# A minibinder for an Imm33 domain protein from Dialister

The surface covered by the binder is a patch of strands bordered by short helices and loops, with hydrophobic side chains lying among charged ones. It belongs to an Imm33 immunity domain-containing protein from Dialister. The binder, 83 residues long, meets it with two helices and a C-terminal tail.

Target sequence: MRCGKYREGVILNESRMKMAVFMEDRKIQLTEWEGPDGCISTKRVAVEKMQVGFCYRTKPAGEWDSGWRFMAGDESHEYMDKPENSGIYKLITIVSIDPDVLPLLKAPCGSAFERDEKGIFHQVDDWHLE

Starting binder: GRLTFDDVERKLREIYAELKSSGGSSLSDDELKAELKRRFRERYGIDDDDDYFFFNRSNFDDVIDFFYDYYILGDRSYFRYRR

All structures and binding outcomes here are computed, not measured. Each variant is made from, and compared with, the current lead, the best design up to that point.

## 1. Y71F

It would seem that Y71F leaves predicted affinity where it was. The binder's Tyr71 rests against target Pro83 and Glu84 and hydrogen-bonds to the backbone of Ser86. Phenylalanine keeps the packing without that bond, so the hydroxyl appears to add little. The starting design remains the lead.

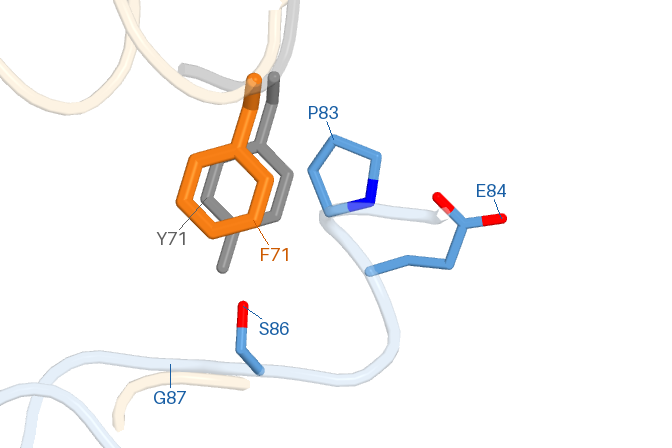
Y71F near target Pro83, Glu84 and Ser86, with the old side chain gray, the new one orange and target residues blue. In every panel, a dashed line is a polar contact in that particular model; the text counts only contacts that most of the models share.

## 2. R83E

Predicted binding after R83E is on par with that of the current lead. The binder's terminal arginine touches target Glu130 and shares a backbone hydrogen bond with His128; glutamate merely leans on His128. Charge at this end seems to matter little, and the mutation is dropped.

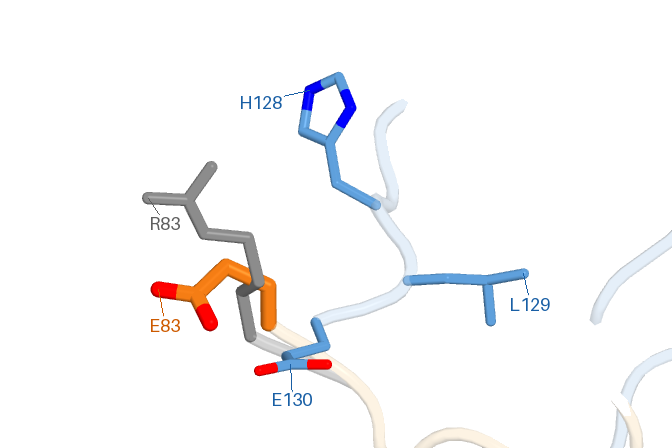
R83E beside target His128, Leu129 and Glu130.

## 3. D62N+F66M

With D62N+F66M, the design is modelled as a looser binder than the current lead. Both positions lie in the binder's third helix. Asn62 removes a negative charge near target Glu63, while Met66 retains phenylalanine's contacts with target Trp64 and Ile88 but misses Ile40. Poorer filling of this hydrophobic patch is a plausible cause, although the mutations are not separated. Neither is kept.

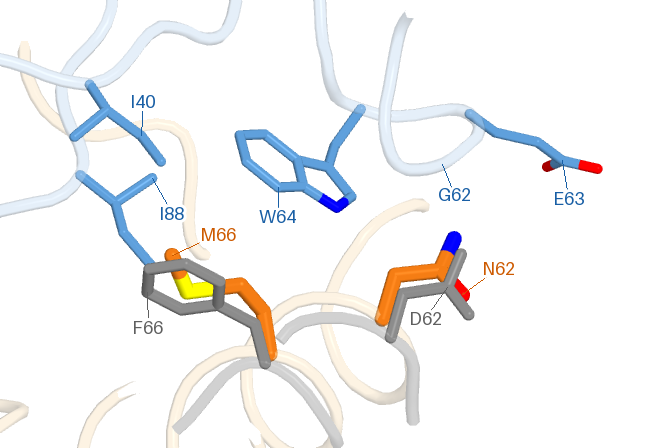
D62N+F66M with target Ile40, Glu63, Trp64 and Ile88.

## 4. R13W

R13W appears to raise predicted affinity. In the binder's first helix, Arg13 only grazes target Glu84, and tryptophan finds no lasting partner. The tail even loses backbone hydrogen bonds to target His128 and Glu130, so the contacts do not explain the gain. This variant becomes the lead.

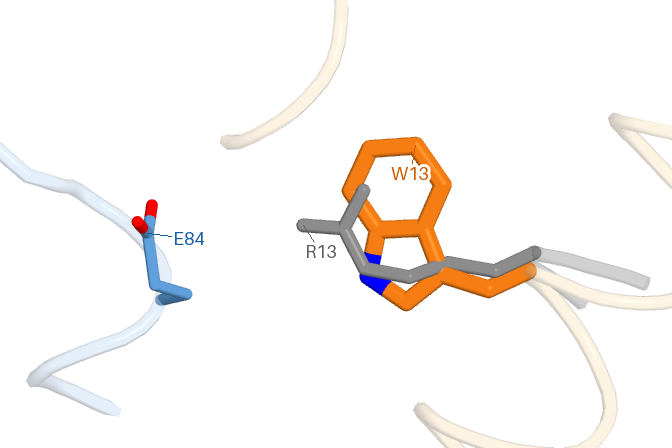
R13W near target Glu84.

## 5. D62E

Computed binding after D62E matches that of the current lead. Either acid hydrogen-bonds to the backbone of target Glu63 and touches Trp64. The longer glutamate also lies against target Gly62 and Glu63, but nears the latter's negative charge, which may cancel the benefit. Aspartate stays.

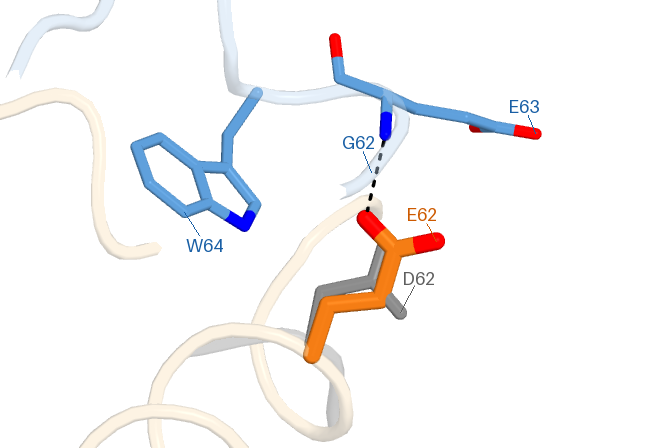
D62E with target Gly62, Glu63 and Trp64.

## 6. Y70F

Y70F gives what is expected to be a tighter binder than the current lead. Both rings sit against target Pro83 and Ser86, and the binder's Tyr81 regains its backbone hydrogen bond to target Glu130. The discarded hydroxyl has no evident partner on the target, so its removal may lower the cost of shedding water. Phe70 is carried forward.

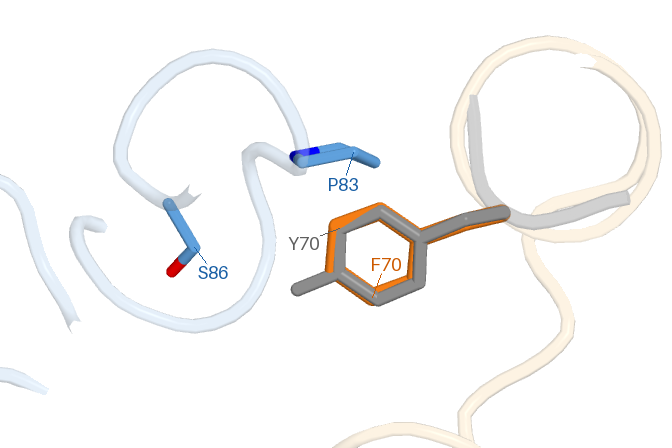
Y70F against target Pro83 and Ser86.

## 7. F5Y+D6E+V63L+R80P

It would seem that F5Y+D6E+V63L+R80P leaves predicted affinity higher. In the binder's first helix, Phe5 touches target Gly87 and Ile88, whereas Tyr5 spreads over Gly38, Trp64, Ile88, Tyr89 and Lys90 and hydrogen-bonds to Asp37. Position 6 trades a salt bridge with target Lys43 for contact with Tyr89, and Leu63, like valine, meets target Trp64.

In the tail, Pro80 preserves a backbone hydrogen bond to target Tyr56, adds packing against it and may stiffen the chain. No single mutation can be credited, and all four enter the lead.

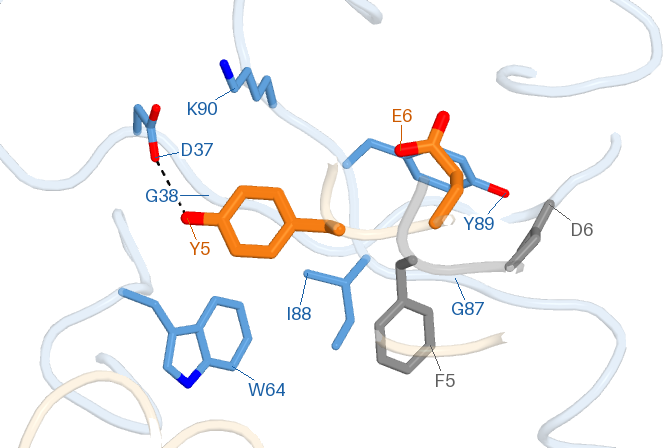
F5Y and D6E near target Asp37, Trp64, Ile88, Tyr89 and Lys90.

## 8. D62E+R76L

Predicted binding after D62E+R76L is level with that of the current lead. The binder's Glu62 reproduces aspartate's contacts with target Gly62 and Glu63. In the tail, Arg76 only brushes target Met80, while leucine settles against Asp81 and Pro83. The added packing brings no evident reward, and the pair is set aside.

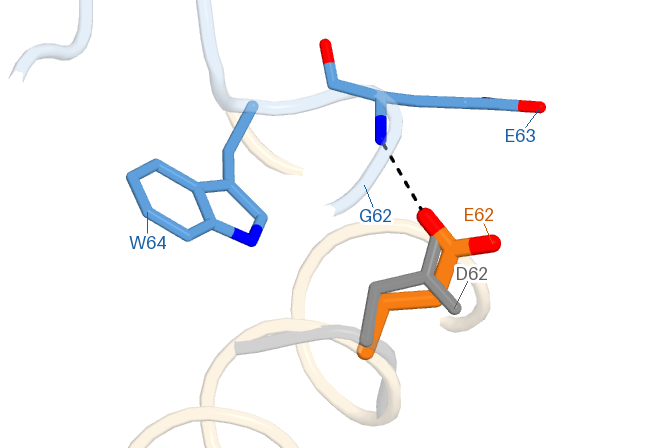
D62E beside target Gly62, Glu63 and Trp64.

## 9. R83K

R83K yields a binder modelled to be as tight as the current lead. Lysine conserves the positive charge and reaches target His77, which arginine hardly meets. The terminus again seems tolerant, and arginine is retained.

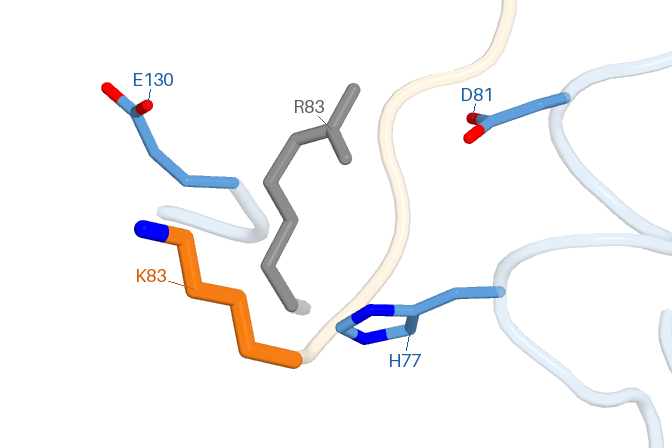
R83K near target His77, Asp81 and Glu130.

## 10. N56L+Y81S

N56L+Y81S appears to leave computed affinity unchanged. The binder's position 56 goes from marginal contact with target Glu63 to none that persists. Serine gives up Tyr81's packing against target His77 and Met80 and its hydrogen bond to Asp81. A new salt bridge from binder Arg83 to target Glu130 may compensate. Neither mutation is adopted.

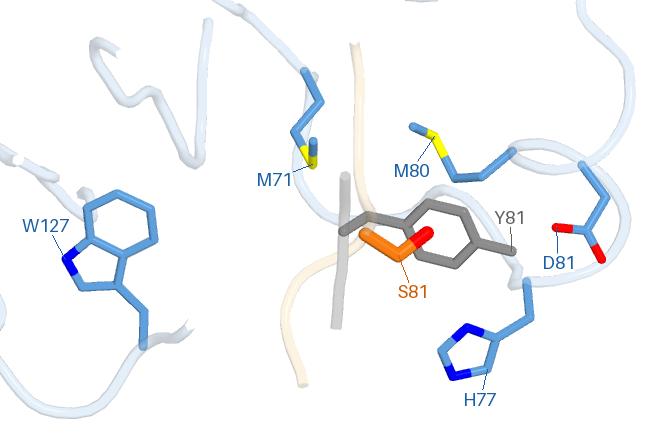
Y81S with target His77, Met80 and Asp81.

## 11. R76L

Binding after R76L alone is predicted to equal that of the current lead. Leucine again lies against target Asp81 and Pro83, replacing arginine's faint contact with Met80. This partly polar edge may offer little to a hydrophobic side chain. Arg76 stays.

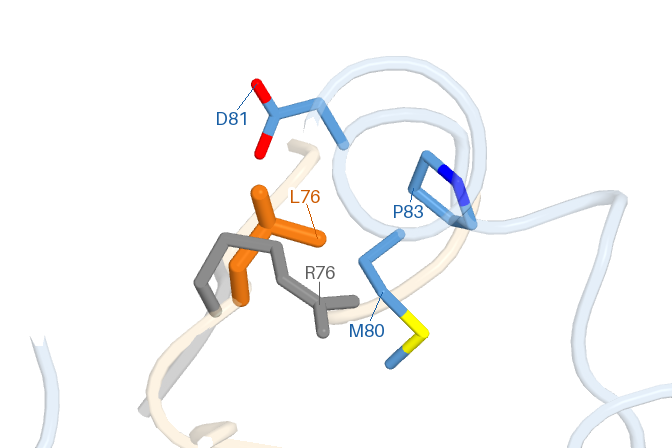
R76L beside target Met80, Asp81 and Pro83.

## 12. S58K

The S58K variant is expected to bind as tightly as the current lead. The binder's Ser58 hydrogen-bonds to target Glu63; lysine rests against that residue but forms no salt bridge despite its opposite charge. The exchange looks even and is not kept.

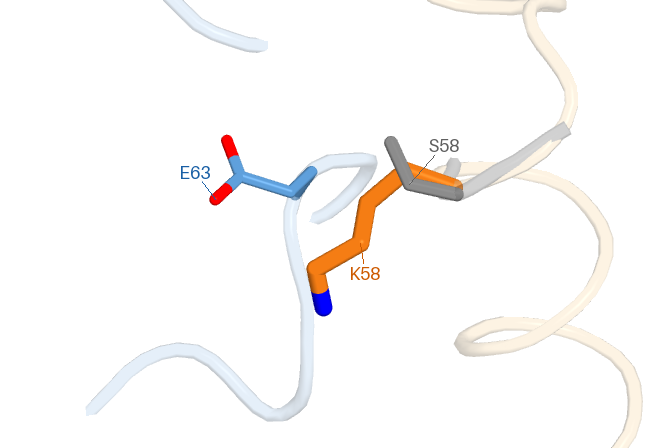
S58K beside target Glu63.

## 13. S26G

It would seem that S26G leaves predicted affinity where it was. Neither serine nor glycine in this binder loop holds any contact with the target, and the lead is unchanged.

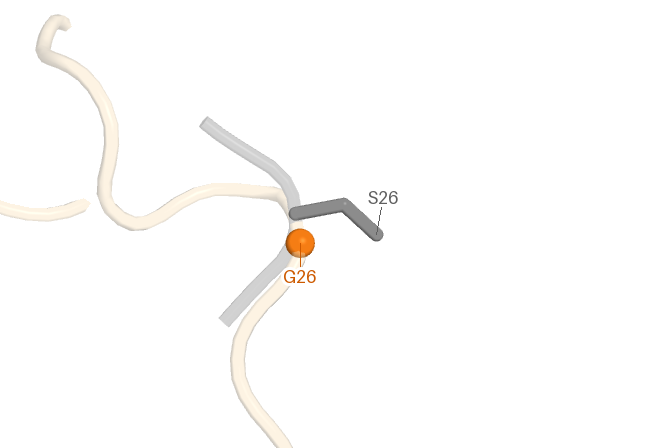
S26G, with no target residue near enough to draw.

## 14. N59V+D62E

Computed binding after N59V+D62E is better than that of the current lead. In the binder's third helix, valine largely withdraws from asparagine's contact with target Glu63, while Glu62 packs against that residue and keeps the hydrogen bond to its backbone. D62E made no difference in earlier leads, which hints at Val59 or the combination, but the contacts offer no clear explanation. Both are carried forward.

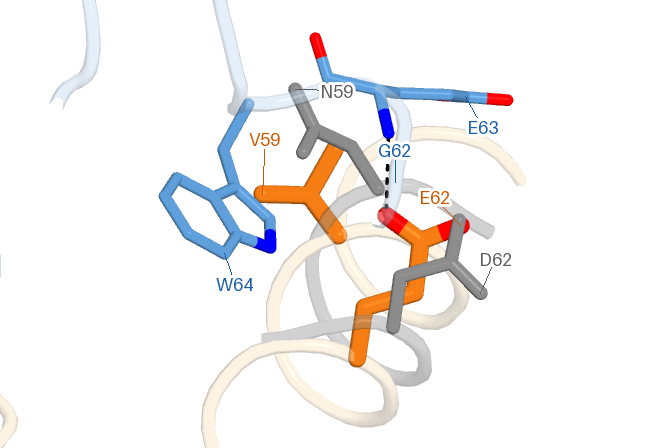
N59V+D62E with target Gly62, Glu63 and Trp64.

## 15. F66K

F66K produces a binder predicted to be far looser than the current lead. The binder's Phe66 covers target Ile40 and Ile88; with lysine, the complex cannot be modelled reliably. A charge is probably costly between these hydrocarbon side chains, and the mutation is rejected.

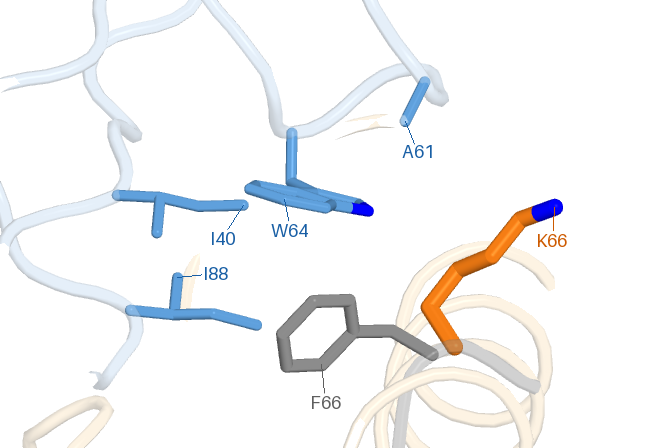
F66K near target Ile40, Trp64 and Ile88.

## 16. Y5D

Y5D appears to lower predicted affinity sharply. The binder loses tyrosine's hydrogen bond to target Asp37 and its broad contact around Trp64, Ile88 and Tyr89, leaving only a glancing approach to Lys90. Aspartate is presumably too short and too polar to replace a ring here. Tyr5 stays.

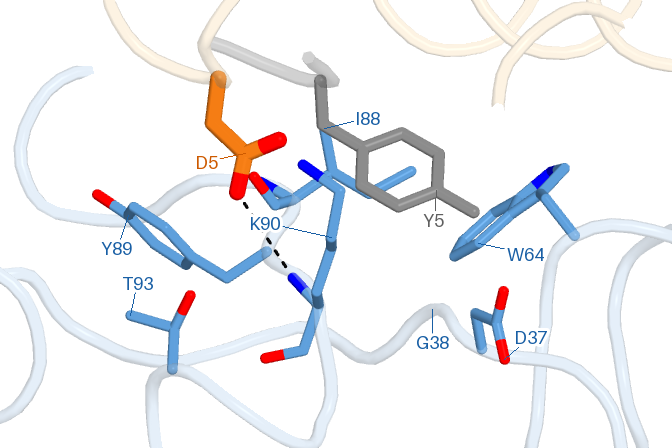
Y5D with target Asp37, Trp64, Ile88, Tyr89 and Lys90.

## 17. R10E

Predicted binding after R10E is on par with that of the current lead. Neither side chain at this position in the binder's first helix engages the target, which probably makes the charge reversal harmless. It is not adopted.

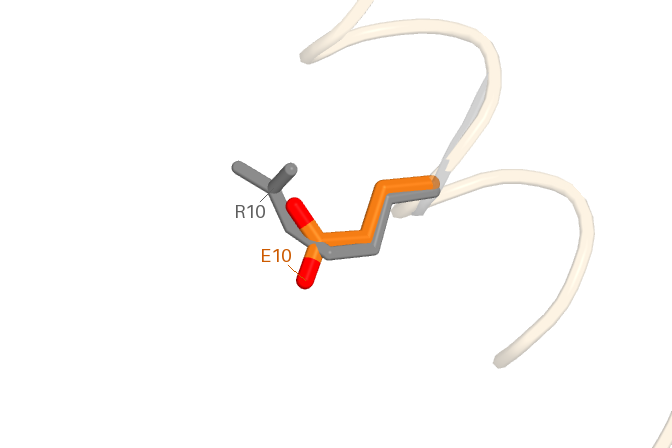
R10E, with the old binder laid onto the new pose and no target residue near enough to draw.

## 18. Y71A+F79D

With Y71A+F79D, the design is modelled as a much looser binder than the current lead. Alanine forfeits most of Tyr71's contact with target Pro83, Glu84 and Ser86. The binder's Phe79 nestles among target Ile40, Ser41, Thr42, Tyr56, Arg69, Met71, Met80 and Ser86; aspartate retains only Met80 and approaches the like charge of Asp81. The binder shifts, and its Tyr78 loses a backbone hydrogen bond to target Arg69. Emptying the Phe79 pocket is a likely cause, though the two losses cannot be separated. Both mutations are rejected.

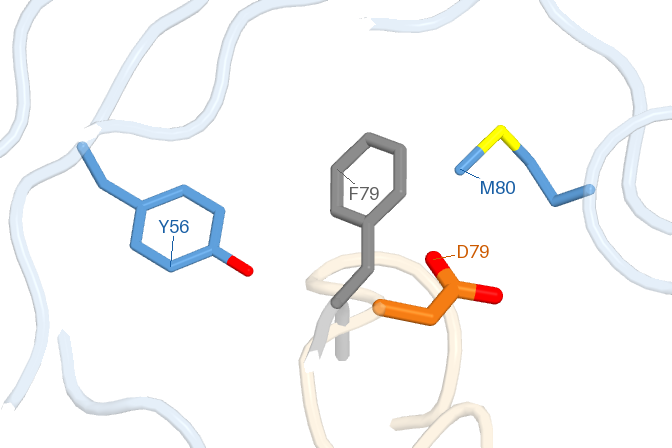
F79D near target Tyr56 and Met80, with the old binder laid onto the new pose.

## The resulting design

The best design is variant 14, carrying F5Y+D6E+R13W+N59V+D62E+V63L+Y70F+R80P. It is predicted to bind far better than the starting design, with a confidently modelled interface.

Final binder: GRLTYEDVERKLWEIYAELKSSGGSSLSDDELKAELKRRFRERYGIDDDDDYFFFNRSVFDELIDFFYDFYILGDRSYFPYRR

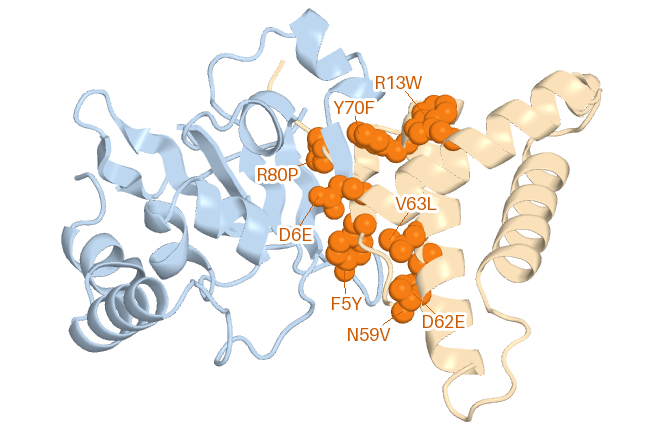
The final complex, with the target pale blue, the binder pale orange and side chains that differ from the start as orange spheres.

## What the target asks of a binder

The predictions favor aromatic side chains on the target's hydrophobic patches. Binder position 5 suits a tyrosine that covers target Trp64 and Ile88 and reaches Asp37. Position 66 suits phenylalanine over target Ile40 and Ile88. Phe79 fills the pocket around target Tyr56, Met71 and Met80, although it is only tested alongside another mutation. Near target Pro83, phenylalanine is preferred to tyrosine at binder position 70, and either ring serves at 71.

Around these anchors, the best design has an acid at 62 bonded to the backbone of target Glu63, and backbone hydrogen bonds from binder positions 78 and 80 to target Arg69 and Tyr56. Binder positions 10, 26, 58, 76 and 83 tolerate the changes tried, while the benefit of Trp13 remains unexplained. What the predictions most disfavor is a charged side chain in place of the ring at 5, 66 or, probably, 79.